# Substitutions in a helical minibinder against an Aquimarina protein

The starting design is a 64-residue minibinder that lays two helices against a carboxypeptidase regulatory-like domain-containing protein from Aquimarina. Every structure and every judgment of binding here comes from computation, not measurement.

Target sequence: MRSLLLLLFVATFLVSCKSQQKGEALSGNEDIEAITEDELLTGKVLGKRKKKMEYVAVKLVVDENTCMKAYTDKDGLYDFLINPSKLKADSYFEFVYKGYVKKQIPYSEIAENGTITLSTKGDVVTTTDYRLFYEAIRSCKDEL

Starting binder sequence: NEEYERIRERIWDRYDRRSKRLEEKRQRLGPAAEKEVEAEMNRVFDEFDRDMREAARAFPPYAS

Most contacts fall on the target's helical stretch from Thr127 to Arg138. From the binder's first helix, Trp12 rests against target Tyr134 and Arg138, Tyr15 hydrogen-bonds to Glu135, and Asp16 pairs with Arg138. From the second, Glu38, Met41, Asn42 and Phe45 gather around target Arg131, Phe48 meets Tyr134, and Arg53 reaches Tyr55 on a target strand. This design is the first lead.

## E38D

Introducing E38D into the current lead is predicted to loosen its grip on the target. Glu38, in the binder's second helix, forms a salt bridge with target Arg131. The mutant cannot be placed reliably, but aspartate keeps the charge while losing a methylene, so it may lack the necessary reach.

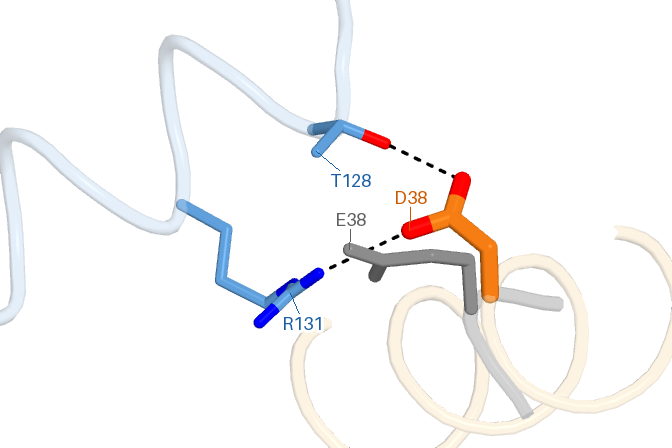
E38D beside target Thr128 and Arg131, with the old side chain gray, the new one orange and target residues blue. Dashes in these pictures mark polar contacts in a single prediction; some don't hold up in repeat predictions, and the text doesn't count them.

## Y62W

With Y62W, modelled target engagement is comparable to that of the current lead, which is retained. Tyr62, in the binder's C-terminal loop, only grazes target Asp73 and Asp79. The binder shifts position, but the larger tryptophan ring finds no lasting partner.

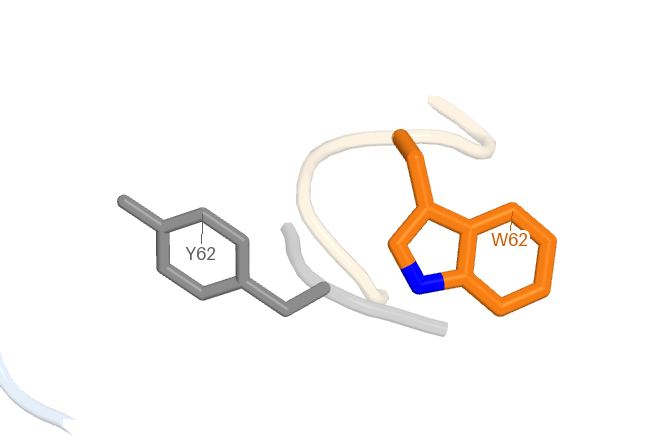
Y62W, with the old binder laid onto the new pose and no target residue close enough to draw.

## Y15A/F48Y

Y15A/F48Y gives a worse predicted binder, with no dependable pose. Alanine removes the first-helix ring and hydroxyl that engage target Glu135, while tyrosine adds a polar group to the second-helix ring lying against target Tyr134. Either substitution could be responsible.

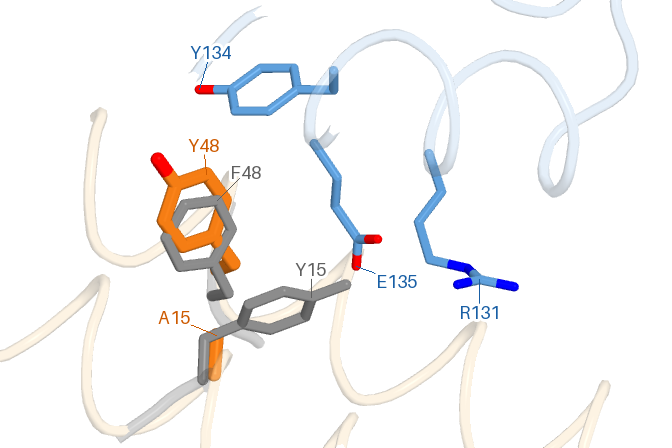
Y15A/F48Y laid onto the lead's pose, with target Arg131, Tyr134 and Glu135.

## F45I

F45I, when placed in the current lead, shifts computed binding unfavorably and leaves the pose uncertain. Binder Phe45 sits in the second helix against target Tyr130, Arg131 and Tyr134. The smaller, β-branched isoleucine probably cannot cover these side chains as a flat ring does.

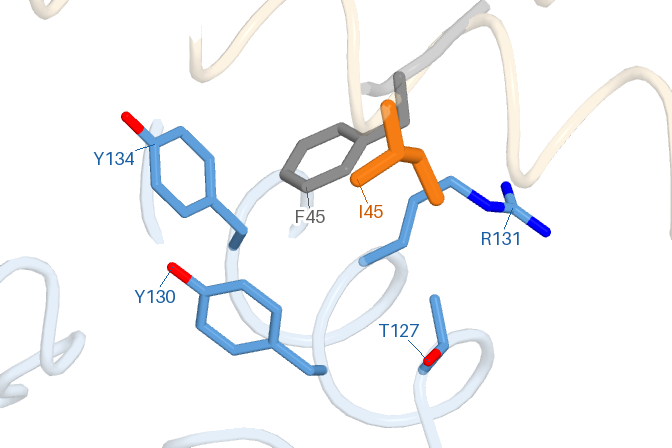
F45I laid onto the lead's pose, with target Thr127, Tyr130, Arg131 and Tyr134.

## F45L/D49E

Grafting F45L/D49E onto the current lead weakens its predicted hold, and no trustworthy pose emerges. Leucine suits a helix but lacks the aromatic face of binder Phe45. Glutamate lengthens binder Asp49, which skims target Tyr55, and keeps its charge. Losing the ring is a plausible cause, although the two effects cannot be separated.

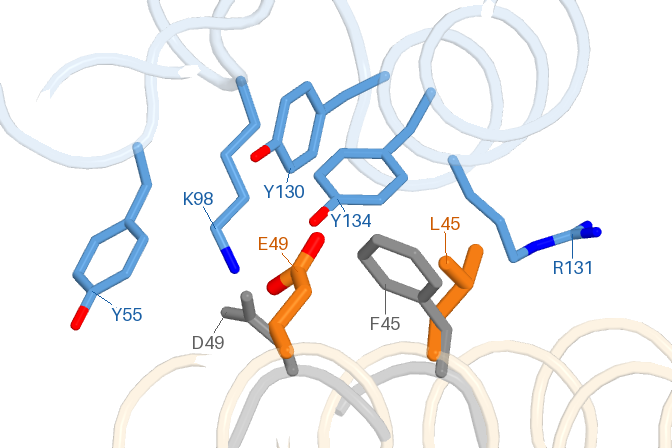
F45L/D49E laid onto the lead's pose, with target Tyr55, Lys98, Tyr130, Arg131 and Tyr134.

## E38I

E38I reduces modelled engagement relative to the current lead. The mutant's placement is unresolved, but isoleucine cannot form a salt bridge with target Arg131. Together with E38D, this suggests that both the length and the polar tip of glutamate matter.

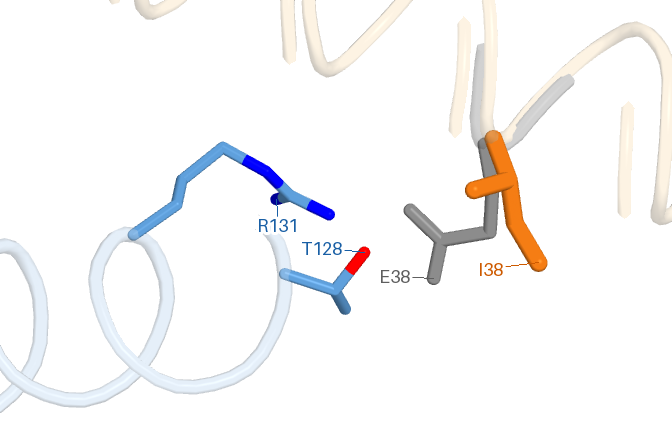
E38I laid onto the lead's pose, with target Thr128 and Arg131.

## R53M

R53M is expected to make a worse binder. Arg53, in the binder's second helix, lies against target Tyr55 and hydrogen-bonds to it. The mutant has no reliable pose. Methionine is also long and flexible, so the missing guanidinium group is the likely cause.

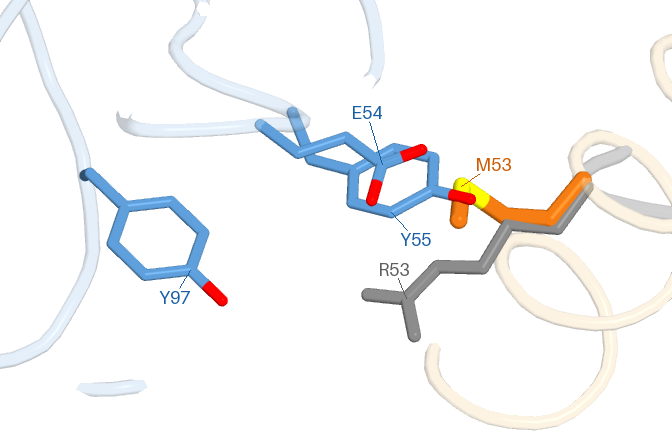
R53M laid onto the lead's pose, with target Glu54, Tyr55 and Tyr97.

## S64E

Placed in the current lead, S64E shifts predicted binding unfavorably. The binder's terminal Ser64 brushes target Asp75. Glutamate may be repelled by that acidic neighbor, though the mutant's pose is too uncertain to confirm this.

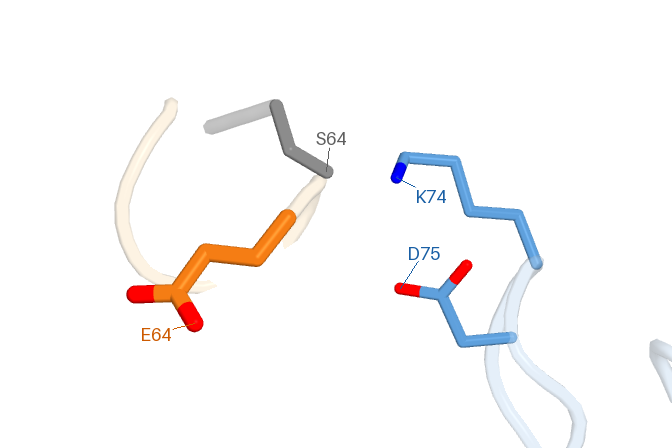
S64E laid onto the lead's pose, with target Lys74 and Asp75.

## F45Y

Introducing F45Y loosens the current lead's modelled grip and leaves it without a settled pose. The ring that faces target Tyr130, Arg131 and Tyr134 is preserved, so aromaticity alone appears insufficient. The added hydroxyl may crowd the site or be buried without a partner.

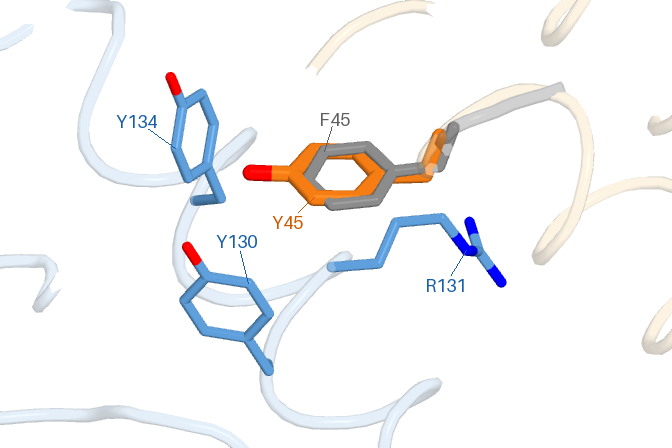
F45Y laid onto the lead's pose, with target Tyr130, Arg131 and Tyr134.

## E2R/S64R

E2R/S64R improves predicted engagement, and this mutant replaces the starting design as the current lead. Binder position 2, in the first helix, has no persistent target contact before or after. Arg64 trades serine's glancing contact with target Asp75 for a salt bridge to target Glu143. That bridge is a plausible explanation, but both substitutions make the binder more positive, and neither is tested alone.

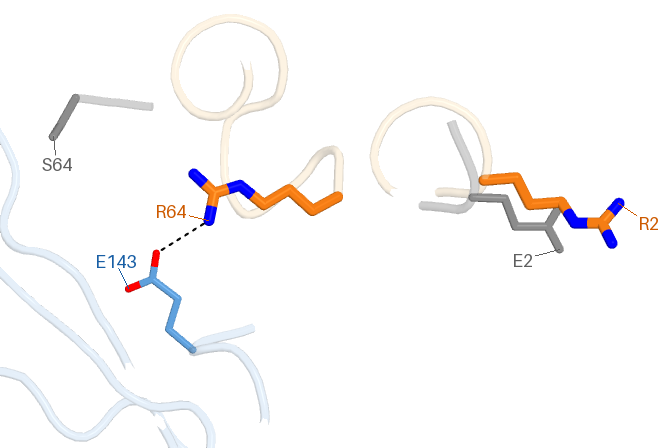
E2R/S64R with target Glu143, the old binder laid onto the new pose.

## R8K/R64H

R8K/R64H gives a far worse predicted binder that cannot be positioned with confidence. In the lead, first-helix Arg8 pairs with target Asp142 while lying near the like-charged target Lys69, and binder Arg64 pairs with target Glu143. Lysine offers fewer hydrogen bonds, and histidine is shorter and mostly neutral, so either bridge or both may suffer.

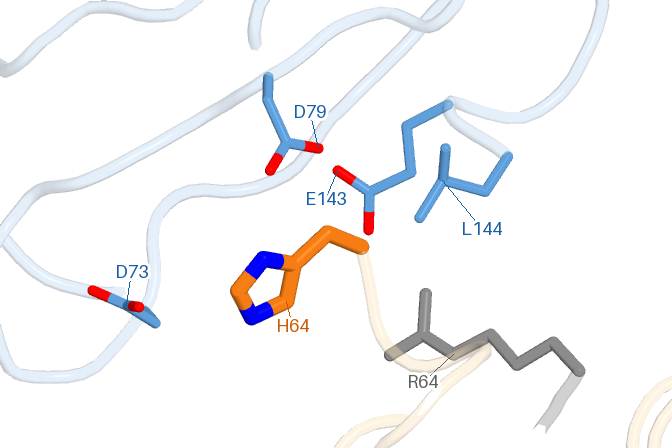
R64H from the double mutant laid onto the lead's pose, with target Asp73, Asp79, Glu143 and Leu144.

## D49L

D49L produces a large favorable shift in computed binding and is carried forward. Asp49, in the binder's second helix, makes only marginal contact with target Tyr55 and Tyr134. Leucine nestles against both and makes a backbone hydrogen bond with Tyr55. A nonpolar side chain probably suits these rings better than a carboxylate, which is costly to remove from water. The binder also repositions, and its Arg53 replaces Arg57 in a salt bridge with target Glu54.

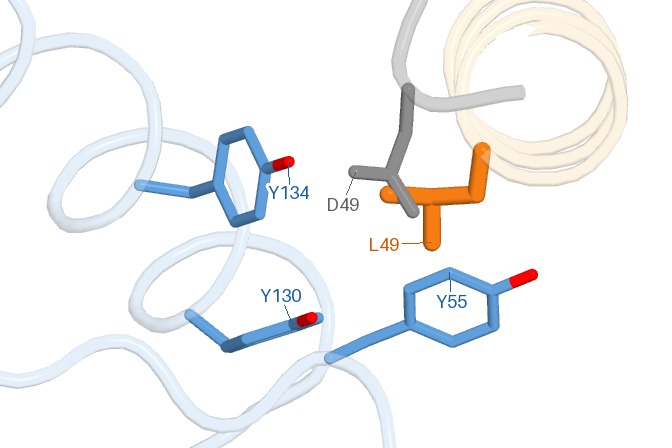
D49L with target Tyr55, Tyr130 and Tyr134.

## P61H

Grafting P61H onto the current lead leaves its predicted grip essentially unchanged, and the substitution is not kept. Neither residue at this binder loop position holds a target contact. Elsewhere, binder Arg53 gains a hydrogen bond to target Tyr55 but loses its packing against Glu54.

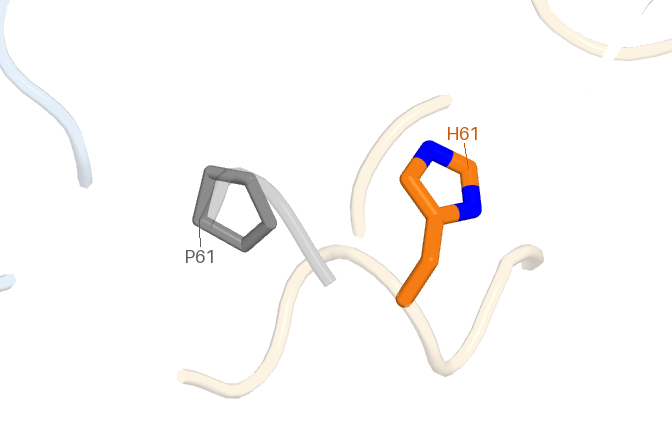
P61H, with the old binder laid onto the new pose and no target residue close enough to draw.

## P61R

With P61R, modelled engagement stays comparable, and the current lead stands. Like proline, arginine finds no stable target partner here, suggesting that extra positive charge in the loop is not enough by itself.

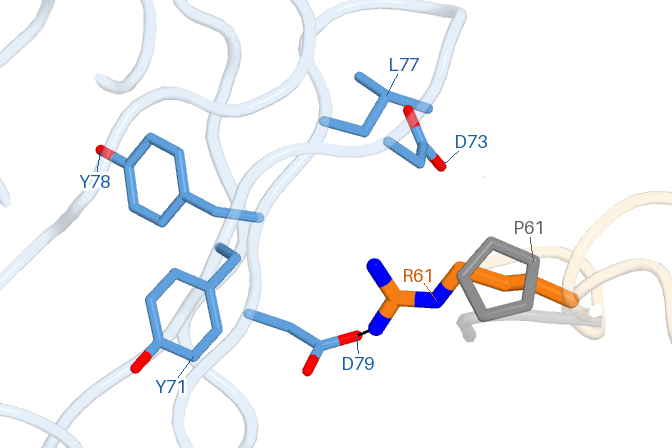
P61R with target Tyr71, Asp73, Leu77, Tyr78 and Asp79.

## Y62M

Y62M brings no appreciable change in predicted binding and is set aside. Neither side chain engages the target consistently from the loop. Binder Glu38 gains packing against target Thr128, and binder Arg53 a hydrogen bond to target Tyr55, without evident benefit.

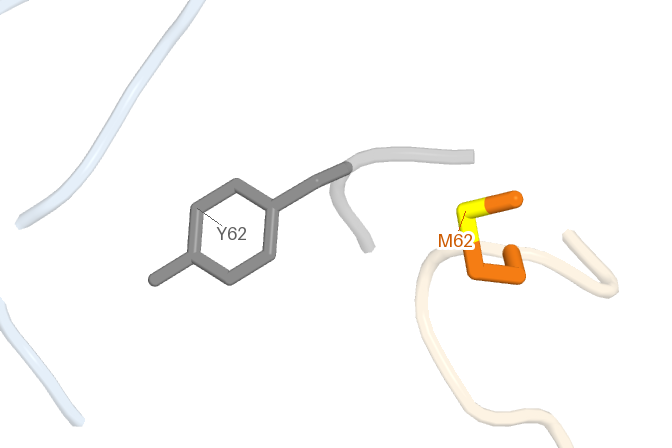
Y62M, with the old binder laid onto the new pose and no target residue close enough to draw.

## S19Q

S19Q, when placed in the current lead, shifts predicted binding favorably and is kept. Ser19, in the binder's first helix, has no sustained target contact, whereas the longer glutamine just reaches target Arg131 and Glu135. Target Thr128 also gains packing from binder Glu38 and a hydrogen bond from binder Asn42. Glutamine's faint contacts explain little on their own, so the benefit may be partly indirect.

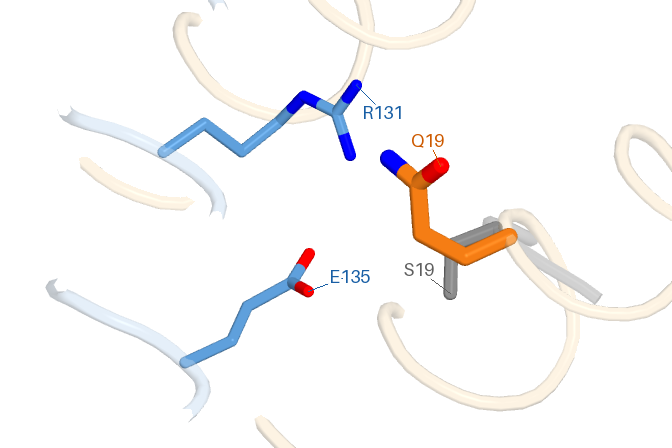
S19Q with target Arg131 and Glu135.

## The E2R/S19Q/D49L/S64R complex

The best design overall carries E2R/S19Q/D49L/S64R. It is predicted to bind far better than the start, and its interface is modelled with confidence.

Final binder sequence: NREYERIRERIWDRYDRRQKRLEEKRQRLGPAAEKEVEAEMNRVFDEFLRDMREAARAFPPYAR

Some partners differ from those in earlier leads. Binder Arg64 now lies against target Asp73 and Leu77, forming salt bridges with Asp73 and Asp79 instead of Glu143. Binder Glu38 hydrogen-bonds to target Thr128 instead of pairing with Arg131, and binder Asp46 pairs with target Lys98.

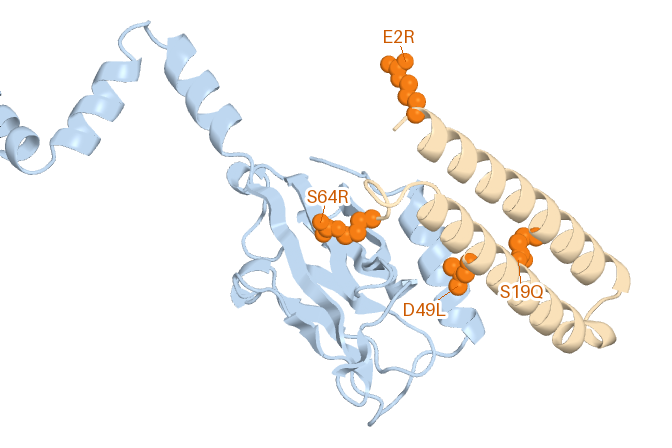
The final complex, with the target pale blue, the binder pale orange and side chains that differ from the start as orange spheres.

## What this target wants from a binder

The predictions favor a nonpolar center over target Tyr55, Tyr130, Arg131 and Tyr134, with phenylalanine at binder position 45 and leucine at 49. Binder Trp12, Met41 and Phe48 extend this packing, although none is varied alone.

Around that center, they favor long polar or charged binder side chains: glutamine at 19, glutamate at 38, arginine at 53 and, on evidence from double mutants, arginine at 64 facing acidic target residues. Binder Tyr15, Asp16, Asn42 and Asp46 supply further modelled hydrogen bonds and salt bridges.

The predictions disfavor isoleucine or tyrosine at binder position 45, aspartate or isoleucine at 38, methionine at 53 and glutamate at 64, as well as the pairs Y15A/F48Y, F45L/D49E and especially R8K/R64H. They are largely indifferent to the substitutions tried at loop positions 61 and 62.